Mutating a helical minibinder against an Acinetobacter barstar family protein

The starting design is a 93-residue minibinder that sets three helices against its target, a barstar family protein from Acinetobacter.

Starting design: SLSPKILSRLSILSQIYSTIISLLSELESESSKSGSNKKFIEFKQEKLGRIKERVQKLQEKAEKGDIDEKEFRDLKDEAFDAADYVQEHLKRQ

Target: MNESNKLPEQILTIDGARINDIAGFYAEINRVFMSQEDWQLGISLDALDDMLYGGYGAAQGNAPVRLRWLNAEHSRSRLDIAATHAHYLEKLSRPDTFSYQHWLGKFHALEVGQGPTYFEQICQVIAGHPRFTLELA

Structure prediction before any mutation:
């Protein structure tokens, strides 16, 4: 009986119809998760990963979270190969020789059909957090 | 003696380590400024610190000629993603 009062599942919903590009994904994440914070996540999978640990935002704490992604197929289509390709091209356009080979490797893997799309990378990050159950609708 | 592949891996790890040290210094400087985002800075300092320690441990393995390619690739990807986010943040300050 000592653990009989599990925290109730929290439901957080993002609307994939509002997600038309990578920046739009983070706008929706910030709208849903960060509305009570006085700062916003930047456009980064690392930022998403950090937030999912529950240190801040609407998913703060240890409660299990069902993340309901409405209209996920629209998001998938907008965050598919073309968006991922453009993302890597933007990284490669920067005068930063430190990370160039890294981004070139990711770009090349995508070109030969071996790299994940940005949508798939988001799903992979969320899957790394057992506390979250991702529901694509 | 170390193979050309391991020497290449050590060079990359050294570059990652140097970049992390530089970014941690810049975050510390930013933390002293009025209006800075303390939560962001604290989370990134902690994450970069953990990555730094993992890089050091992998350097030690590589110097002994013993480096796992999956471990290297995973750490490299994590380090570059984290460093990129911090660098973008700093450019906007």
């Amino acid at each position: 009986m000592n653990e009989s009062n599990k925290l109730p599942e929290q439901i957080l919903t993002i609307d994939g119809a509002r997600i038309n590009d990578i920046a739009g994904f983070y706008a929706e994440i910030n709208r849903v998760f960060m509305s009570q914070e006085d700062w916003q996540l930047g456009i980064s999978l690392d930022a998403l990963d950090d937030m999912l640990y529950g240190g801040y935002g609407a998913a703060q704490g240890n409660a299990p979270v069902r993340l309901r992604w409405l209209n996920a197929e629209h998001s998938r289509s907008r965050l598919d190969i073309a968006a991922t390709h453009a993302h890597y091209l933007e990284k490669l356009s920067r005068p930063d020789t430190f990370s160039y080979q890294h981004w070139l490797g990711k770009f090349h893997a995508l070109e030969v059909g071996q790299g994940p799309t940005y949508f798939e990378q988001i799903c992979q990050v969320i899957a790394g957090h057992p506390r979250f159950t991702l529901e694509l609708a | 003696s170390l193979s050309p592949k391991i020497l290449s891996r050590l060079s990359i790890l050294s570059q990652i380590y140097s970049t992390i040290i530089s970014l941690l210094s810049e975050l510390e400087s930013e933390s002293s400024k009025s209006g800075s985002n303390k939560k962001f800075i604290e989370f990134k300092q902690e994450k970069l610190g953990r990555i730094k320690e993992r890089v050091q441990k992998l350097q030690e393995k590589a110097e002994k000629g013993d480096i796992d390619e999956k471990e290297f690739r995973d750490l490299k990807d994590e380090a570059f993603d984290a460093a990129d986010y911090v660098q973008e943040h700093l450019k906007r300050q």

On binder helix 1, Q15 and T19 rest against target F98. Helix 2 brings K44 and K47 to an acidic patch formed by target D46, D49 and D50. Along helix 3, D77, D84 and E88 form salt bridges with target K106, K91 and R94, respectively, while F80 and Y85 provide aromatic packing. All structures and binding effects described here are computed, and none has been measured in a laboratory. Mutations are always in the binder, and each mutant is compared with its parent, the best design so far.

1. What does I16L+K76R do to binding? It is predicted to be damaging. In the parent, I16 grazes target F98 and K76 hydrogen-bonds to target H102. Both mutations keep the chemical class but alter the shape. The mutant cannot be placed reliably on the target, so contacts do not show which change matters.

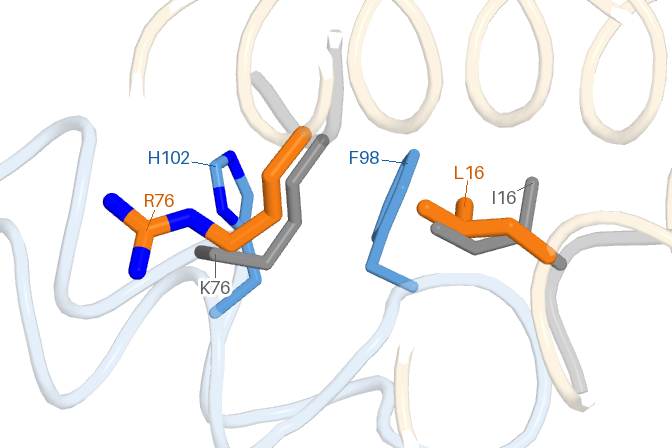
I16L+K76R near target F98 and H102, with old side chains in gray, new ones in orange and target residues in blue. Dashes in these pictures mark polar contacts in a single prediction; the description keeps to bonds found in a majority of the models.

2. How does A82P fare? It comes out behind in the prediction, with no dependable bound arrangement. A82 only brushes target D46, but it lies within helix 3, where proline would remove a backbone hydrogen bond and probably distort the helix.

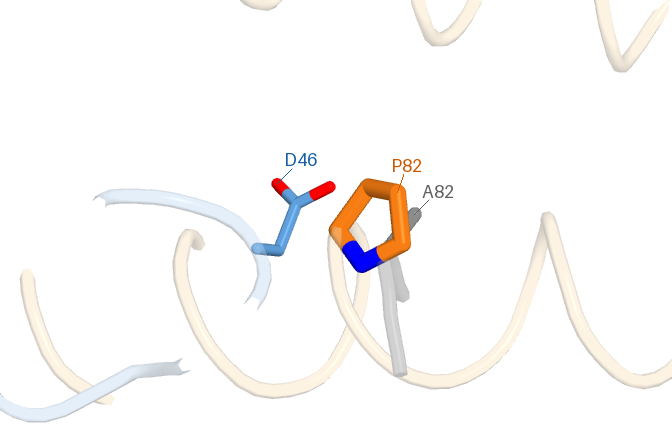
A82P beside target D46.

3. What follows from D81N? The mutant is predicted to bind more tightly and becomes the parent. On helix 3, D81 lightly touches target D46, H102, W103 and K106, whereas N81 skims target S44, L45, D46 and W103. Removing a negative charge near target D46 plausibly eases repulsion. Binder D84 also gains a hydrogen bond to target W103 and packing against target F98, although T19 and F80 lose their packing on that phenylalanine.

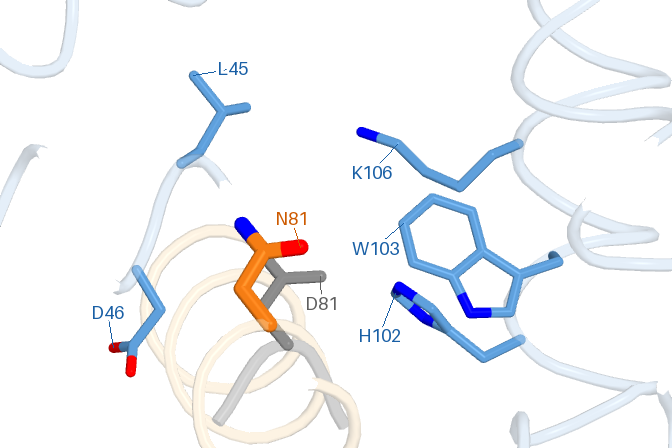
D81N among target L45, D46, H102, W103 and K106.

4. How does F43M+K91E compare with this parent? It falls far behind in the prediction, and its placement is uncertain. F43 on helix 2 has only glancing contact with target Y56. Binder K91 on helix 3 lies against target D96 and T97 and pairs with the aspartate, so glutamate could turn attraction into repulsion, though the mutations are not tested separately.

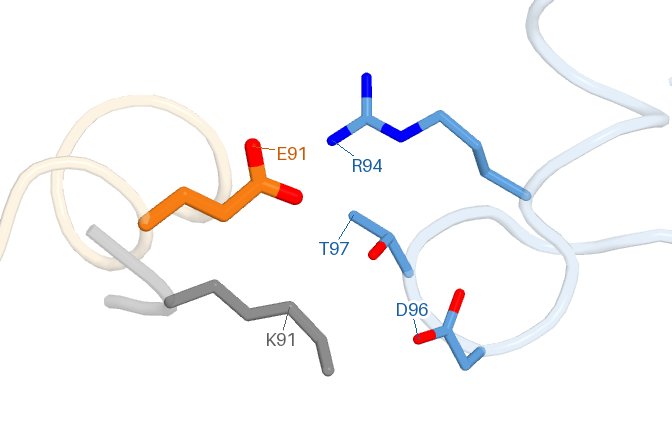
Binder K91E overlaid on the parent's pose, with target R94, D96 and T97.

5. What is the effect of F80T+Y85R? Much weaker binding is predicted, and no credible complex emerges. In the parent, F80 leans on target S99 and H102. Y85 hydrogen-bonds to the backbone of target G42 and covers target G42, S44, D46 and A47. Losing both rings probably strips helix 3 of much of its packing surface.

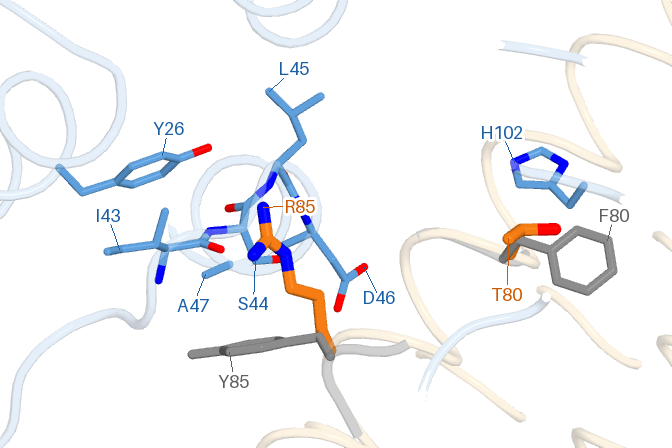
F80T+Y85R overlaid on the parent's pose, with target Y26, I43, S44, L45, D46, A47 and H102.

6. Where does F43Y+N81H land? It comes out behind in the prediction. Both positions trade faint contacts for firmer ones: Y43 packs against target D50, and H81 hydrogen-bonds to target H102. However, K76 loses its own bond to that histidine and K47 stops packing against target D46, which may outweigh the gains.

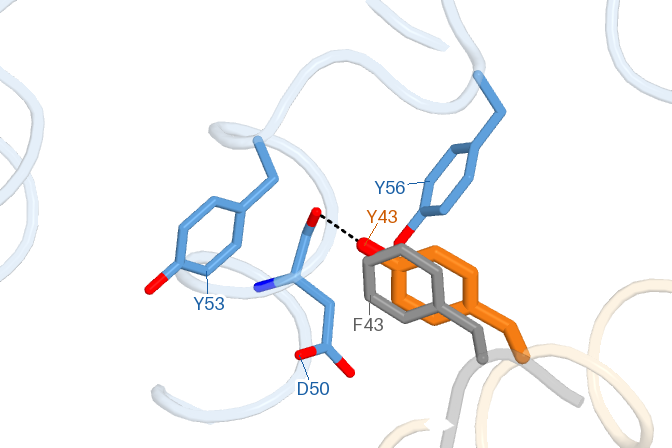
F43Y with target D50, Y53 and Y56.

7. Does E78S+N81K help or hurt? The pair is predicted to be damaging. S78 removes a negative charge from helix 3 near target D49 but makes no lasting contact. K81 replaces the light contacts of asparagine with a positive charge near target K106, so one repulsion seems to be exchanged for another.

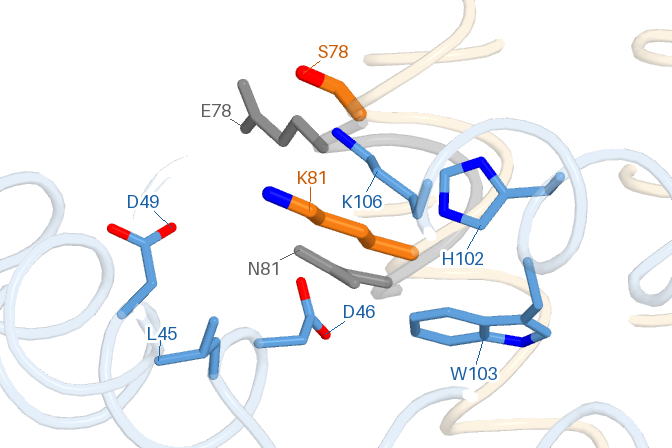
E78S+N81K with target L45, D46, D49, H102, W103 and K106.

8. What happens with D77W+Y85L? The mutant is predicted to bind far more weakly and has no reliable position on the target. Tryptophan cannot reproduce the salt bridge from D77 to target K106, and leucine lacks the hydroxyl that Y85 can offer the backbone of target G42. Either loss could contribute.

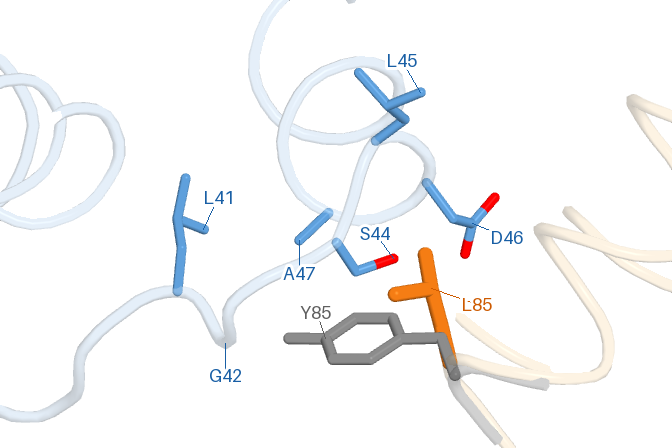
Y85L overlaid on the parent's pose, with target L41, G42, S44, L45, D46 and A47.

9. How does F43M+H89Y fare? It is predicted to be advantageous, and both mutations carry forward. M43 settles against target Y56, which F43 only grazes, perhaps because a flexible hydrophobic chain fits better than a rigid ring. Position 89 on helix 3 makes no steady contact before or after, though an indirect contribution is possible. Binder K91 loses its salt bridge to target D96. Since mutant 4 also contains F43M, K91E looks the likelier cause of that setback.

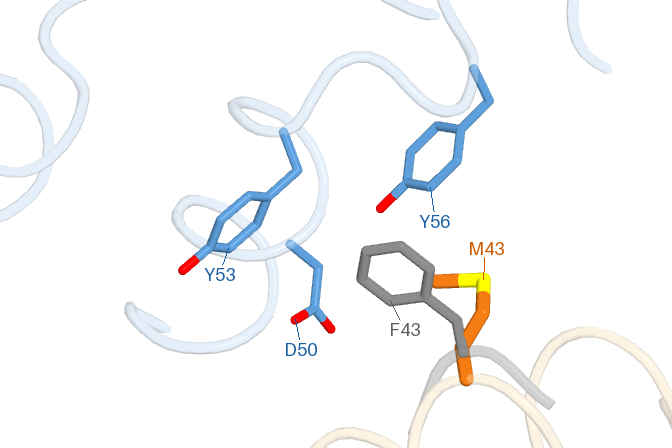
F43M with target D50, Y53 and Y56.

10. What does R73E change? It is predicted to be tolerated, with no clear gain, so the parent stays. Neither side chain engages the target steadily from this helix 3 position, which may explain the indifference to charge. The hydrogen bond from K76 to target H102 disappears without evident cost.

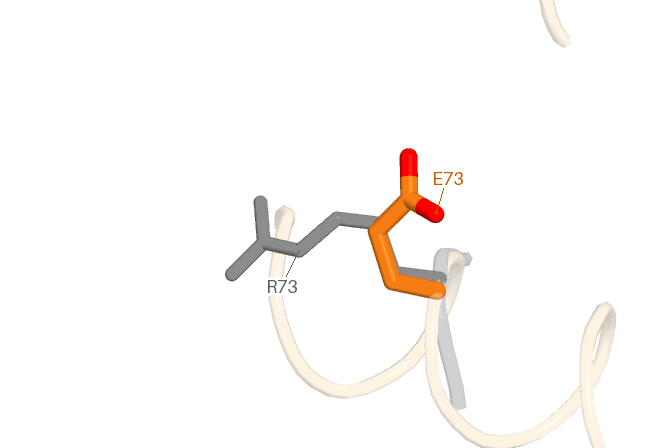
R73E, with no target residue close enough to be drawn.

11. How does N81H+E88R affect binding? The prediction puts it far behind, without a trustworthy bound structure. E88 forms a salt bridge with target R94, where a second arginine would be expected to repel. Histidine, bulkier than the lightly touching N81, may add to the cost.

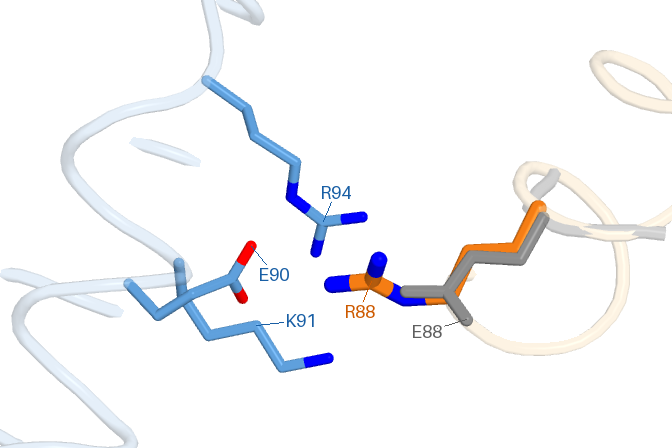
E88R overlaid on the parent's pose, with target E90, K91 and R94.

12. What comes of E78K+F80V? It comes out ahead in the prediction and becomes the parent. Where E78 sets a like charge beside target D49, K78 forms a salt bridge. V80 keeps the contacts of F80 with target F98 and H102 and exchanges target S99 for W103. On helix 2, R50 now meets target Y53. Charge pairing is an appealing explanation, but neither mutation is tested alone.

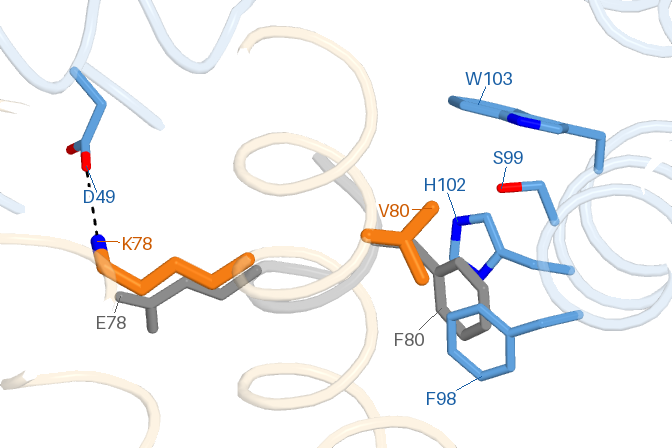
E78K+F80V with target D49, F98, S99, H102 and W103.

13. How does K44L+D77S compare? Weaker binding is predicted. L44 gives up the salt bridges of K44 to target D46 and D50, while S77 loses the bridge to target K106 and merely brushes target H102. The binder shifts, separating M43 from target Y56 and K47 from target D46, which suggests that the lost charge pairs help hold it in register.

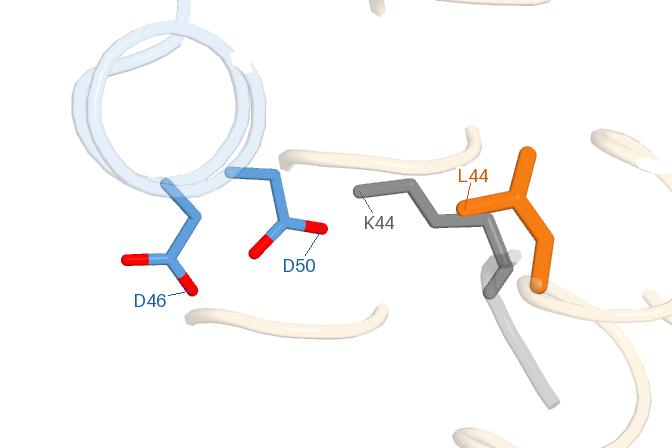
K44L with target D46 and D50.

14. What does M43Q do? It is predicted to be severely damaging. Glutamine is similar in length to methionine but polar, and it scarcely reaches target Y56. Packing also lapses between K47 and target D50, R50 and target Y53, and Y85 and target G42. A hydrophobic contact here appears to support the wider interface.

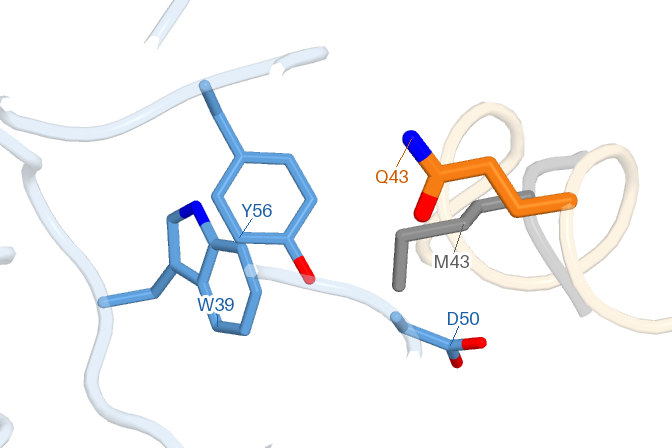
M43Q with target W39, D50 and Y56.

15. Where does K78F+D84R stand? It trails far behind in the prediction and cannot be positioned with confidence. Phenylalanine cannot replace the salt bridge from K78 to target D49. D84 pairs with both K91 and R94 of the target, so arginine would probably face two like charges.

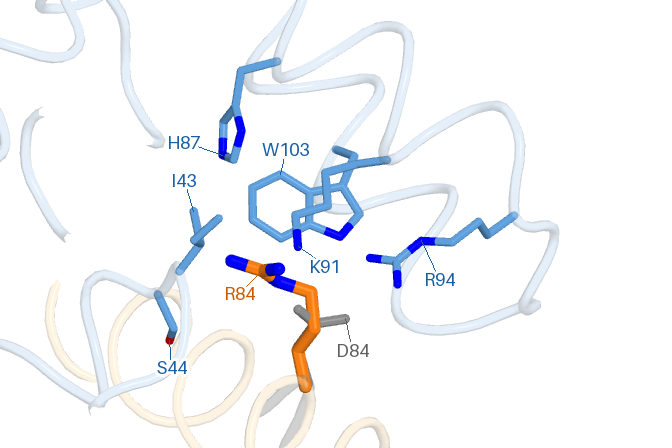
D84R overlaid on the parent's pose, with target I43, S44, H87, K91, R94 and W103.

16. What is the result of V80Q+N81K? The mutant is predicted to bind much more weakly, with no dependable complex. Q80 would put a polar amide where valine nestles against target F98, H102 and W103. Replacing the neutral, lightly engaged N81 with lysine may revive the conflict with target K106 seen in mutant 7.

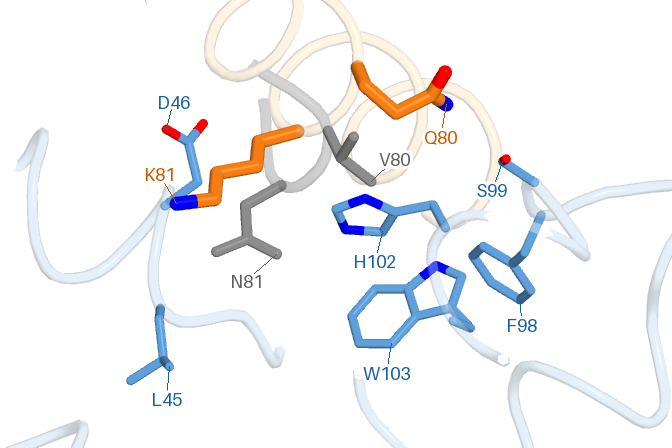
V80Q+N81K with target L45, D46, F98, S99, H102 and W103.

17. How does D77H fare? It is predicted to be strongly damaging. H77 rests against target H102 and hydrogen-bonds to target K106, but the salt bridge to that lysine is gone. R50 also loses its packing with target Y53, and K76 its bond to target H102. A hydrogen bond seems a poor substitute for the charge pair.

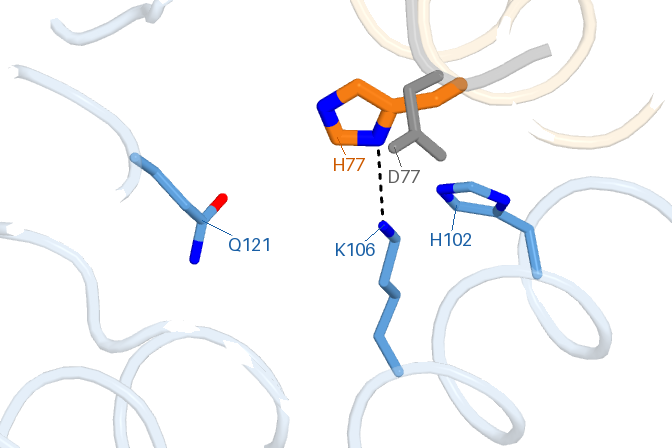
D77H with target H102, K106 and Q121.

18. What happens with K47E+D77E? Far weaker binding is predicted. K47 bridges target D46, D49 and D50, whereas E47, presumably repelled, holds no steady contact. E77 keeps its negative charge yet loses target K106 and only skims target H102. The binder shifts, breaking the contact of M43 with target Y56 and the bridge from K44 to target D46.

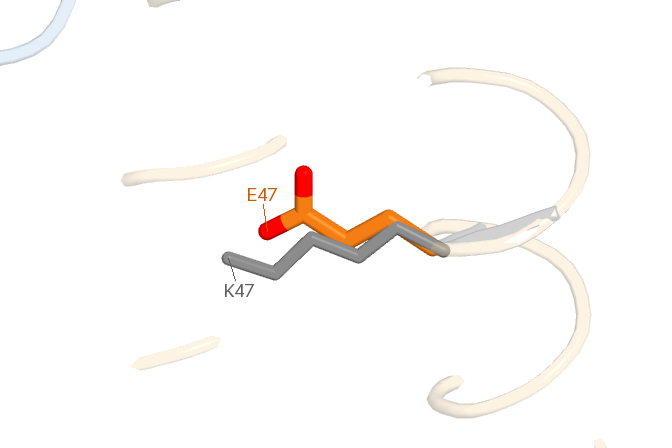
K47E with the parent overlaid on the mutant's pose and no target residue close enough to be drawn.

19. What is the effect of Q15E+V80F? The pair is predicted to be tolerated, roughly level with the parent, which is kept. Q15 lies against target F98, while E15 only grazes target S99. F80 covers target S99 and H102 but lacks valine's contacts with target F98 and W103. Binder D84 and E88 pick up packing on target F98, possibly compensating.

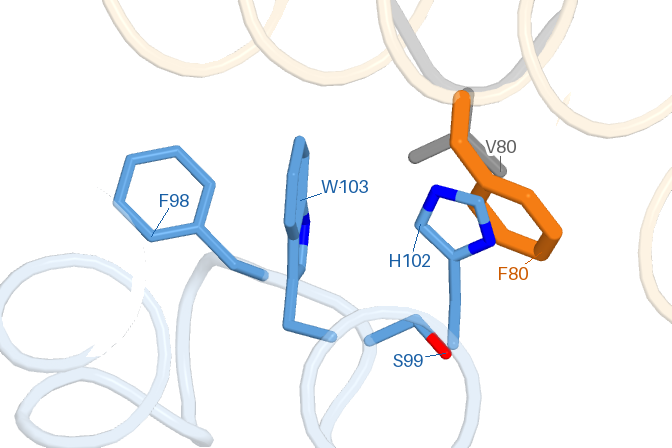
V80F with target F98, S99, H102 and W103.

The best design overall is mutant 12, which carries F43M+E78K+F80V+D81N+H89Y. It comes out far ahead of the starting design in the prediction, with a confidently modelled interface.

Final design: SLSPKILSRLSILSQIYSTIISLLSELESESSKSGSNKKFIEMKQEKLGRIKERVQKLQEKAEKGDIDEKEFRDLKDKAVNAADYVQEYLKRQ

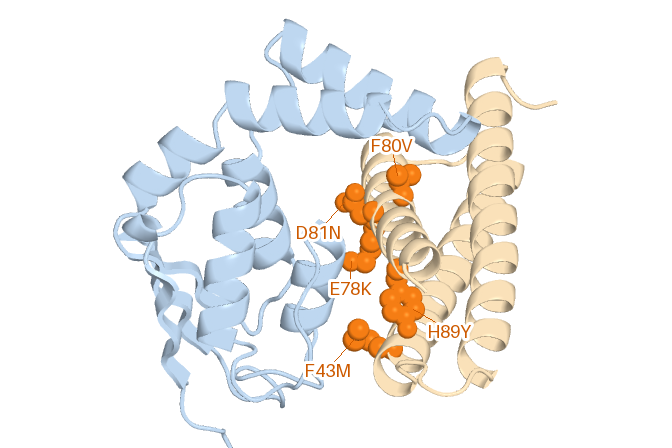
The whole final complex, with the target in pale blue, the binder in pale orange and side chains that differ from the start as orange spheres.

Against this target, the predictions favor matching two oppositely charged regions. Lysines at binder positions 44, 47 and 78 suit the acidic patch of target D46, D49 and D50. Acidic side chains suit the basic region, with D77 facing target K106, D84 facing target K91 and R94, and E88 facing target R94. At binder position 81, which lies near both regions, neutral asparagine is preferred.

For packing, the predictions favor flexible, hydrophobic M43 against target Y56, a nonpolar residue such as valine or phenylalanine at position 80 beside target H102, and Y85 with its hydrogen bond to the backbone of target G42. Q15 and I16 add cover for target F98. The changes to avoid, several inferred only from paired mutations, are removing or reversing these matched charges, placing polar side chains at 43 or 80, putting histidine or lysine at 81, replacing Y85, and introducing proline into the middle of helix 3.